Student: The target is the S1 motif domain of translation initiation factor 2 subunit alpha from Saccharolobus islandicus.

Target sequence: GEILIATVKQVFDYGSYVTLDEYGGLQAFLPWSEVSSKWVKNIRDVLKENRKVVVKVIRVDRRKGTVDVSLK

Starting antibody Fv: VH: EVQLVQSGAEVKKPGASVKVSCKASGYTFTSYPIHWVRQAPGQGLEWIGGIVPHYDYTVYRRKFQGRVTMTADTSTSTVYMELSSLRSEDTAVYYCARLVSNDRLDVWGQGTLVTVSS VL: DVQVTQSPSSLSASVGDRVTITCRSSQSLSDSEGKNYLSWYLHKPGKAPQLLIYEASNRASGVPDRFSGSGSGTDFTLTISSLQPEDFATYYCMQGIQVPYTFGQGTKVEIK

Co-folded model of the target and the binder:
Amino acid sequence: GEILIATVKQVFDYGSYVTLDEYGGLQAFLPWSEVSSKWVKNIRDVLKENRKVVVKVIRVDRRKGTVDVSLK
Amino acid sequence: EVQLVQSGAEVKKPGASVKVSCKASGYTFTSYPIHWVRQAPGQGLEWIGGIVPHYDYTVYRRKFQGRVTMTADTSTSTVYMELSSLRSEDTAVYYCARLVSNDRLDVWGQGTLVTVSS
Amino acid sequence: DVQVTQSPSSLSASVGDRVTITCRSSQSLSDSEGKNYLSWYLHKPGKAPQLLIYEASNRASGVPDRFSGSGSGTDFTLTISSLQPEDFATYYCMQGIQVPYTFGQGTKVEIK
Repeated sequence: GEILIATVKQVFDYGSYVTLDEYGGLQAFLPWSEVSSKWVKNIRDVLKENRKVVVKVIRVDRRKGTVDVSLK
Repeated sequence: EVQLVQSGAEVKKPGASVKVSCKASGYTFTSYPIHWVRQAPGQGLEWIGGIVPHYDYTVYRRKFQGRVTMTADTSTSTVYMELSSLRSEDTAVYYCARLVSNDRLDVWGQGTLVTVSS
Repeated sequence: DVQVTQSPSSLSASVGDRVTITCRSSQSLSDSEGKNYLSWYLHKPGKAPQLLIYEASNRASGVPDRFSGSGSGTDFTLTISSLQPEDFATYYCMQGIQVPYTFGQGTKVEIK
């Protein structure tokens, strides 16, 4: 549930890798289903490489070392 | 040096399954998706799908949905593609490739020939 | 789905010739900032495909400058300015704007 600033790294049609600026660049994944705009036909019109976005942490798996985030 | 090394050739009967491995080295495995592309004899390249390692998020071409499963083992930096209910039309060379951006498959495995014989 | 179609399907040329291959998409491959999600690959029998061009016009690392890509939207071109013996191969374009990612049918370049 934590709200963080992330930097967009790689953008794919189905999601994006981001880094969490406030956690030393820790990698997180932002799937397409967590991009909030219903008017967006292409994820790349919302997410641009190297742009900063505000995300909400929705899952942390300490065993795998994964963080899932959302724009919603 | 970035490398993708695939498992060896397979011969299967119709109705069987095949599981092809793709071992990555020379880069941060969990930072790039791996996609799979095949080429049947005399045919062009056909995209099958891809996986986001570590998160096990997958995307498949519709025609393979229900027959293909992609998994990743981050401890060995290896992706697997399993194709079930094999048909003769599935005879092809199967390639794994690293996706760097939406249109850039920059490093490819050497290919794995899968032969489905009647 | 987005389809891409190449022309020609095959061609014969001599070493030193300029070769042009076209790729046409059924819908625009551009995003709102004008970036084009089209890549070109070289494929030789028994070898893995090799990336030549990404984002329509950027040469991949290690690719000789005789290879160039151009175009935008729906129409794209790969040019080999002076064909070399090692350029005998089949060339594919691929669209990456949306899944499923799709390849053109290929262009076989044969050296006379």

Tutor: Every structure and binding outcome discussed here is predicted by computation, not measured.

Student: Numbering sequentially along each chain, what do heavy-chain V100A and R104Y do?

Tutor: Predicted affinity is higher, and both are kept. Heavy-chain position 100 only grazes target Q10 and F12 before and after, and position 104 has no stable contact either way. Nearby, heavy-chain S101 gains packing against target Q10 and a hydrogen bond to the V11 backbone. The benefit may be indirect, through how the CDR-H3 loop settles.

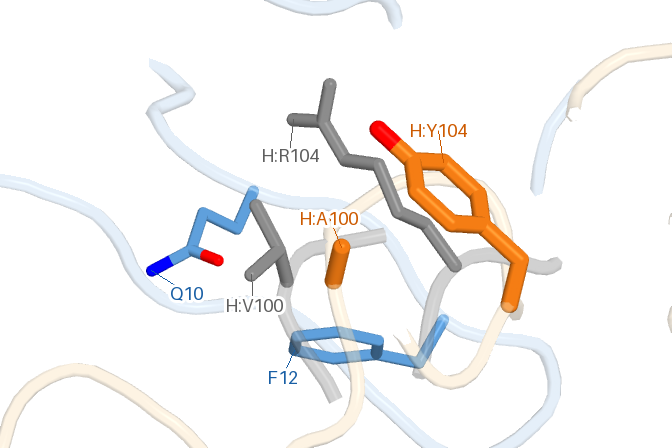
Heavy-chain V100A and R104Y with target Q10 and F12; old side chains are gray, new ones orange and target residues blue. Dashes in these pictures mark polar contacts in a single prediction; only those that persist from model to model count as bonds in the text.

Student: What about heavy-chain Y55I and L99V?

Tutor: This mutant ranks worse than the best design so far. In CDR-H2, heavy-chain Y55 lies against target Y17, A28, F29 and T66 and hydrogen-bonds to the Q27 backbone; isoleucine keeps only F29. In CDR-H3, shortening leucine to valine keeps target F12 but loses Y14. Both replacements may be too small for this aromatic surface.

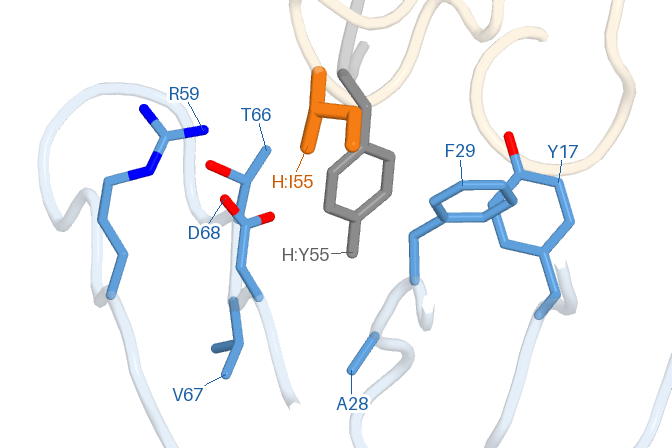
Heavy-chain Y55I with target Y17, A28, F29 and T66.

Student: How do heavy-chain P33V and V52L fare?

Tutor: They rank far worse. Heavy-chain P33, in CDR-H1, sits against target F12, Y14 and Y17, while V52, in CDR-H2, meets target Y17 and F29. The mutant cannot be placed reliably, so its contacts are unknown. Perhaps these rings need a particular shape beside them, beyond mere hydrophobicity.

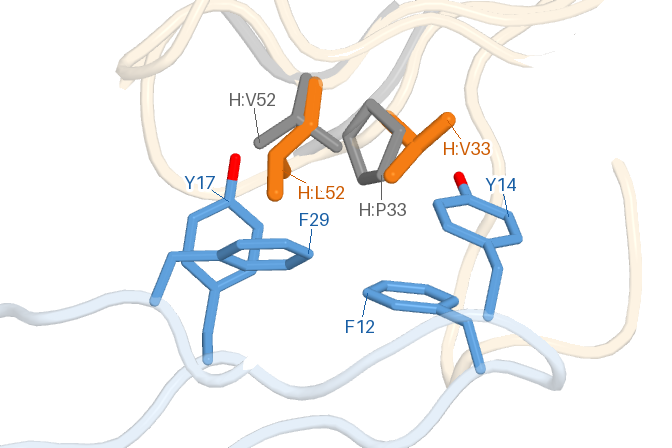
Heavy-chain P33V and V52L, overlaid on the earlier design's pose, with target F12, Y14, Y17 and F29.

Student: And heavy-chain D103F with the reversion A100V?

Tutor: The pair is computed to be unfavorable. Heavy-chain D103 forms a salt bridge with target R44, hydrogen-bonds to the D13 backbone and touches F12. Phenylalanine rests against target V11, F12 and R44 but can make neither polar interaction. That is a plausible cost, though the restored valine, itself hardly in contact, may also undo some of the earlier gain.

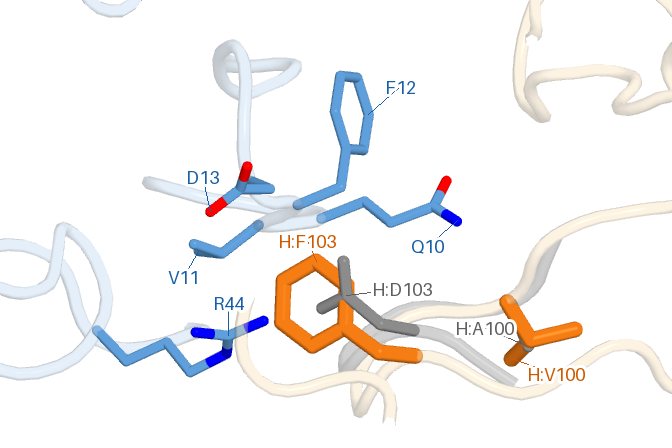
Heavy-chain D103F and A100V with target Q10, V11, F12, D13 and R44.

Student: What happens with heavy-chain H54Y and light-chain Y37W?

Tutor: Predicted affinity is much lower. Heavy-chain H54 hydrogen-bonds with target K64 and contacts T66, and light-chain Y37, in CDR-L1, lies against target R44. Larger rings might crowd these sites, but there is no dependable model of this complex to confirm it.

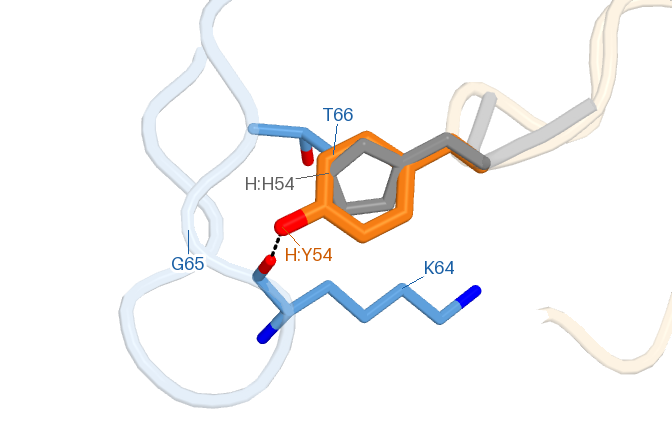
Heavy-chain H54Y with target K64, G65 and T66.

Student: What comes of heavy-chain Y32V and Y55L?

Tutor: Together they are predicted to be very harmful. Valine at heavy-chain 32 gives up the tyrosine's contact with target Q10 and only brushes Y17. Leucine at heavy-chain 55 still reaches target Y17, F29 and T66, but loses A28 and the bond to the Q27 backbone. Neighboring hydrogen bonds to target Q27 and K64 also disappear, suggesting that one or both tyrosines help position their loops.

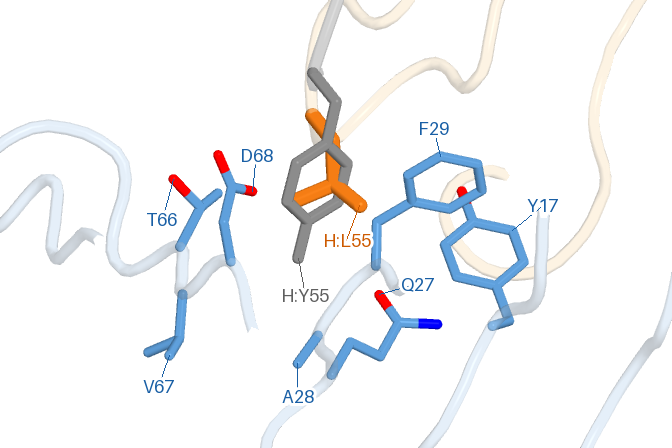
Heavy-chain Y55L with target Y17, Q27, A28, F29 and T66.

Student: Suppose heavy-chain D103F is paired with N102D?

Tutor: That mutant ranks far worse, and its placement is uncertain. It again removes the salt bridge to target R44. Heavy-chain N102 bonds to target V11 backbone to backbone, which aspartate could do in principle, so that contact alone does not explain the drop. Shifting the negative charge along the loop apparently offers no rescue.

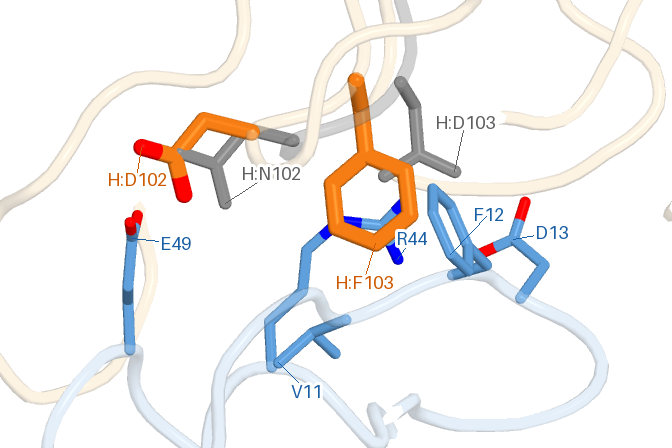
Heavy-chain N102D and D103F with target V11, F12, D13, R44 and E49.

Student: How about heavy-chain H54L with light-chain Q98N?

Tutor: This pair is predicted to be helpful and joins the best design so far. Leucine loses histidine's side-chain hydrogen bond to target K64, but keeps the bond from its own backbone and the contact with T66. In CDR-L3, asparagine hydrogen-bonds to target D13, which glutamine scarcely reached. Heavy-chain Y55 also trades packing against target Y17 for a bond to the V67 backbone. Either mutation could account for the gain.

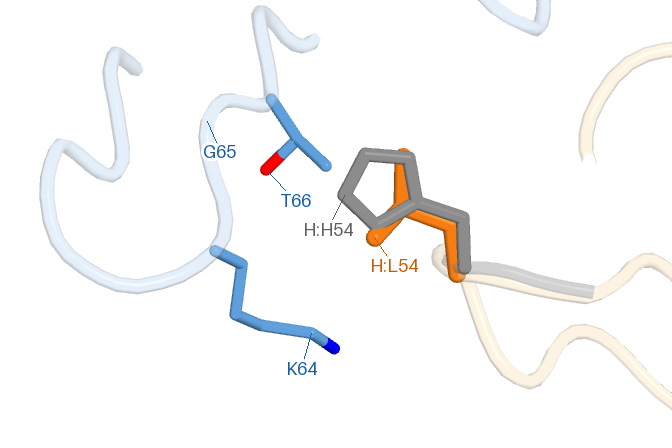
Heavy-chain H54L with target K64, G65 and T66.

Student: What do heavy-chain T30F and S31H do in CDR-H1?

Tutor: They lower predicted affinity. Their backbone bonds to target Q10, Y17 and Q27 survive, but histidine loses serine's side-chain bond to Q27, and phenylalanine adds no packing. Heavy-chain Y32 also slips off target Q10. Small polar residues seem better suited beside these glutamines.

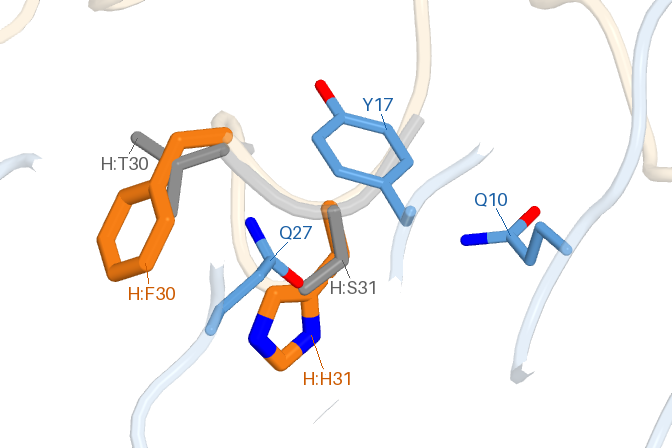
Heavy-chain T30F and S31H with target Q10, Y17 and Q27.

Student: And light-chain I97M and N98K in CDR-L3?

Tutor: The mutant ranks better, so both mutations carry forward. Methionine retains isoleucine's backbone bond to target R44. Lysine gives up the bond to target D13 and only skims D13 and K41, while heavy-chain Y55 loses a bond to the target F29 backbone. These contacts do not explain the improvement, though they suggest that the asparagine's bond is dispensable.

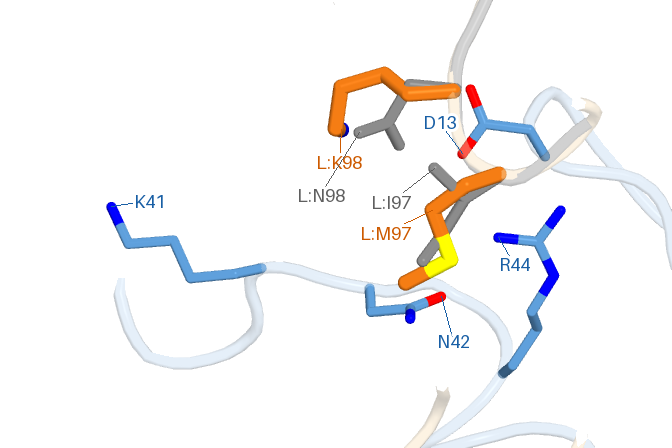
Light-chain I97M and N98K with target D13, K41, N42 and R44.

Student: What is the result of heavy-chain S101N with light-chain Y37E?

Tutor: It is computed to be strongly unfavorable, with no trustworthy binding arrangement. Beforehand, the serine engages target Q10 and the V11 backbone, and the tyrosine supports target R44. Glutamate might look like a natural partner for arginine, but it lacks the broad ring that arginine can lie against. That loss may matter, although this mutant cannot separate the two mutations.

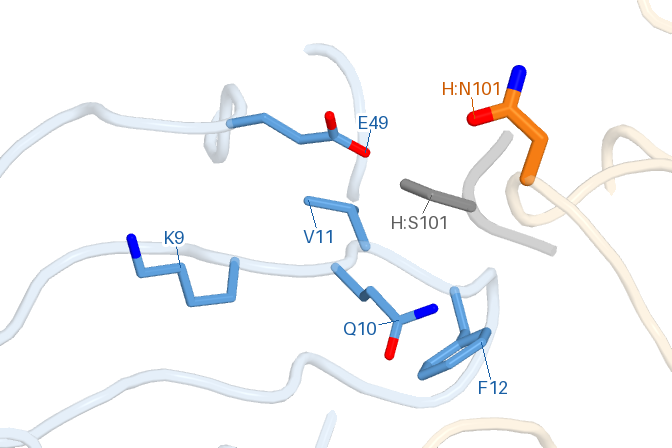
Heavy-chain S101N with target Q10, V11, F12 and E49.

Student: Where do heavy-chain H35F and Y57V rank?

Tutor: Far worse than the best design so far. Heavy-chain H35 both touches and hydrogen-bonds to target Y14, while heavy-chain Y57 covers target Y14, F29 and P31. The new contacts cannot be read with confidence. Phenylalanine lacks histidine's polar nitrogens and valine lacks tyrosine's reach, so the pair probably dismantles the pocket around target Y14.

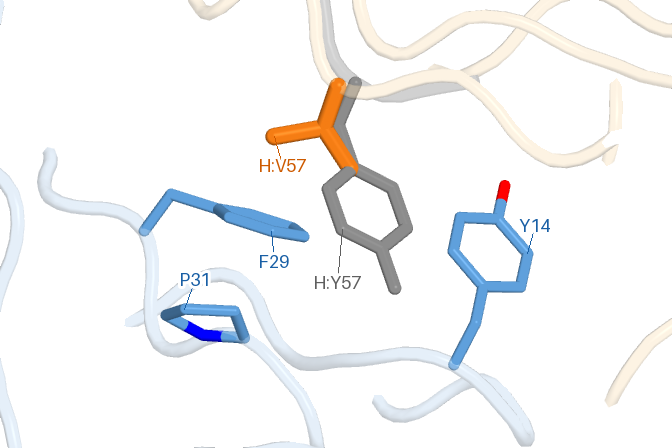
Heavy-chain Y57V with target Y14, F29 and P31.

Student: What if heavy-chain P33V comes with light-chain S32H?

Tutor: Predicted affinity is lower. Valine keeps proline's contact with target F12 but loses Y17, and CDR-H2 loses hydrogen bonds to target K64 and Q27. Histidine preserves serine's bond to target D45 and adds packing there. The proline replacement is therefore the likelier cause, consistent with the earlier mutant containing it, though neither isolates it.

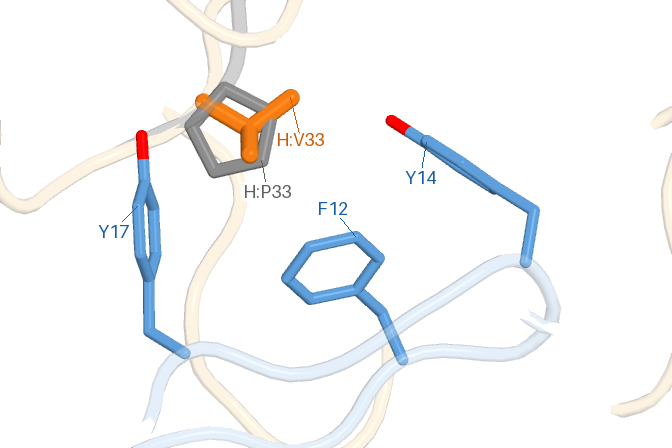
Heavy-chain P33V with target F12, Y14 and Y17.

Student: How does heavy-chain S101Y do alongside light-chain D31L?

Tutor: The combination is predicted to be harmful. Leucine settles against target R44, which the aspartate hardly touched. Tyrosine still meets target Q10 but loses serine's bond to the V11 backbone, and heavy-chain N102 loses its bond there too. A bulky ring may keep CDR-H3 from lining up with this target strand.

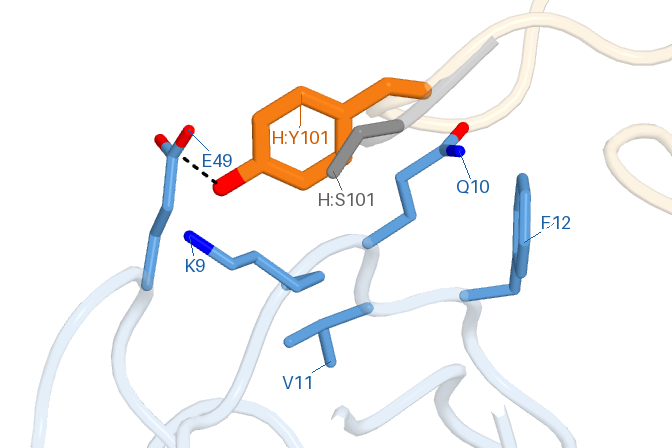
Heavy-chain S101Y with target K9, Q10, V11 and F12.

Student: What about heavy-chain P33F and Y55V?

Tutor: Predicted affinity is far lower. Phenylalanine adds target Y14 and F29 to proline's contacts with F12 and Y17. Valine keeps target F29 and T66, but loses A28 and tyrosine's bonds to the Q27 and V67 backbones. Heavy-chain T30 and L54 lose backbone bonds as well. The extra aromatic contact may disturb the loops or simply fail to repay the lost bonds.

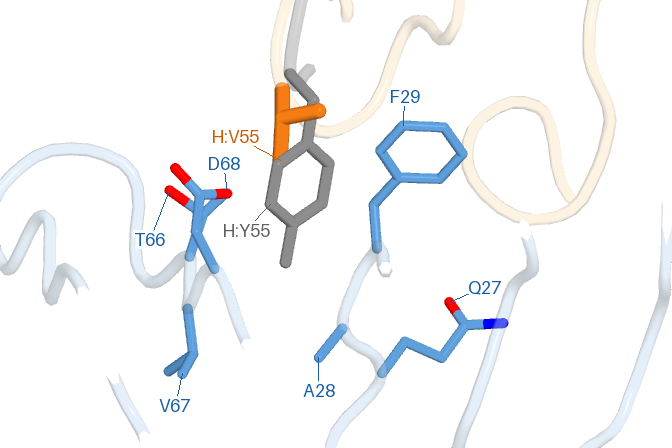
Heavy-chain Y55V with target Q27, A28, F29, T66 and V67.

Student: And heavy-chain S31K with S101N?

Tutor: This mutant ranks worse. Asparagine keeps serine's contacts with target Q10 and V11 and adds a hydrogen bond to E49. Lysine keeps the backbone bond to target Q10 but, like histidine before it, loses the bond to Q27. Heavy-chain Y55 also loses its bond to target V67. Those losses may outweigh the new bond.

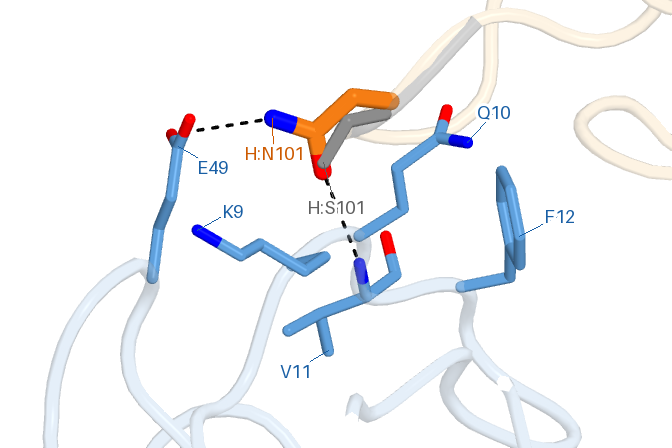
Heavy-chain S101N with target Q10, V11 and E49.

Student: Which design is best overall?

Tutor: The one carrying heavy-chain H54L, V100A and R104Y with light-chain I97M and Q98K, the last reached by way of asparagine. It ranks far better than the start, and its interface is predicted with confidence.

Final sequences: VH: EVQLVQSGAEVKKPGASVKVSCKASGYTFTSYPIHWVRQAPGQGLEWIGGIVPLYDYTVYRRKFQGRVTMTADTSTSTVYMELSSLRSEDTAVYYCARLASNDYLDVWGQGTLVTVSS VL: DVQVTQSPSSLSASVGDRVTITCRSSQSLSDSEGKNYLSWYLHKPGKAPQLLIYEASNRASGVPDRFSGSGSGTDFTLTISSLQPEDFATYYCMQGMKVPYTFGQGTKVEIK

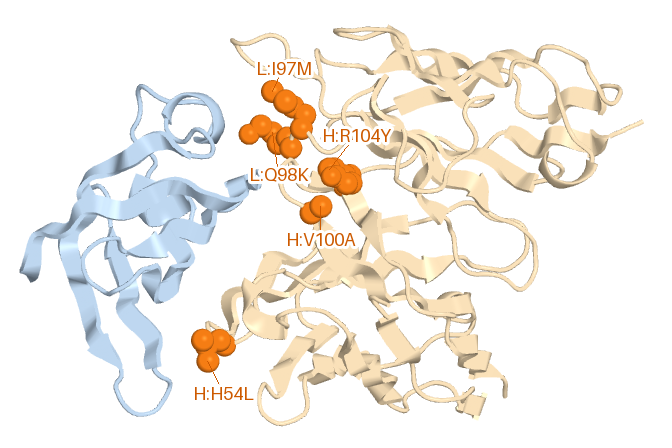
The whole final complex, with the target pale blue, the binder pale orange and side chains that differ from the start as orange spheres.

Student: So what does this target want from a binder?

Tutor: The predictions favor a close fit around target F12, Y14, Y17 and F29. That means compact heavy-chain P33 and V52, aliphatic V59 and L99, a broad ring at Y57, and a hydrogen-bonding ring at H35. Heavy-chain Y55 combines packing with bonds to the target backbone, and every mutant with an aliphatic residue there ranks worse.

Around that core, they favor small hydrogen-bonding serines at heavy-chain 31 and 101, facing target Q27 and V11. Target R44 is held by acidic heavy-chain D103, aromatic light-chain Y37 and the backbone of light-chain 96 and 97. Heavy-chain D56 and light-chain E33 supply acids for target K64 and K48, although no mutant tests them.

The predicted gains come from positions whose side chains contribute little direct contact or whose backbone bonds survive replacement. Because the mutations come in pairs, each preference is an inference. On that basis, the predictions favor varying those tolerant positions while avoiding smaller replacements for the contacting tyrosines, bulk at the small contact residues, and hydrophobic contact gained at the cost of the salt bridge to target R44.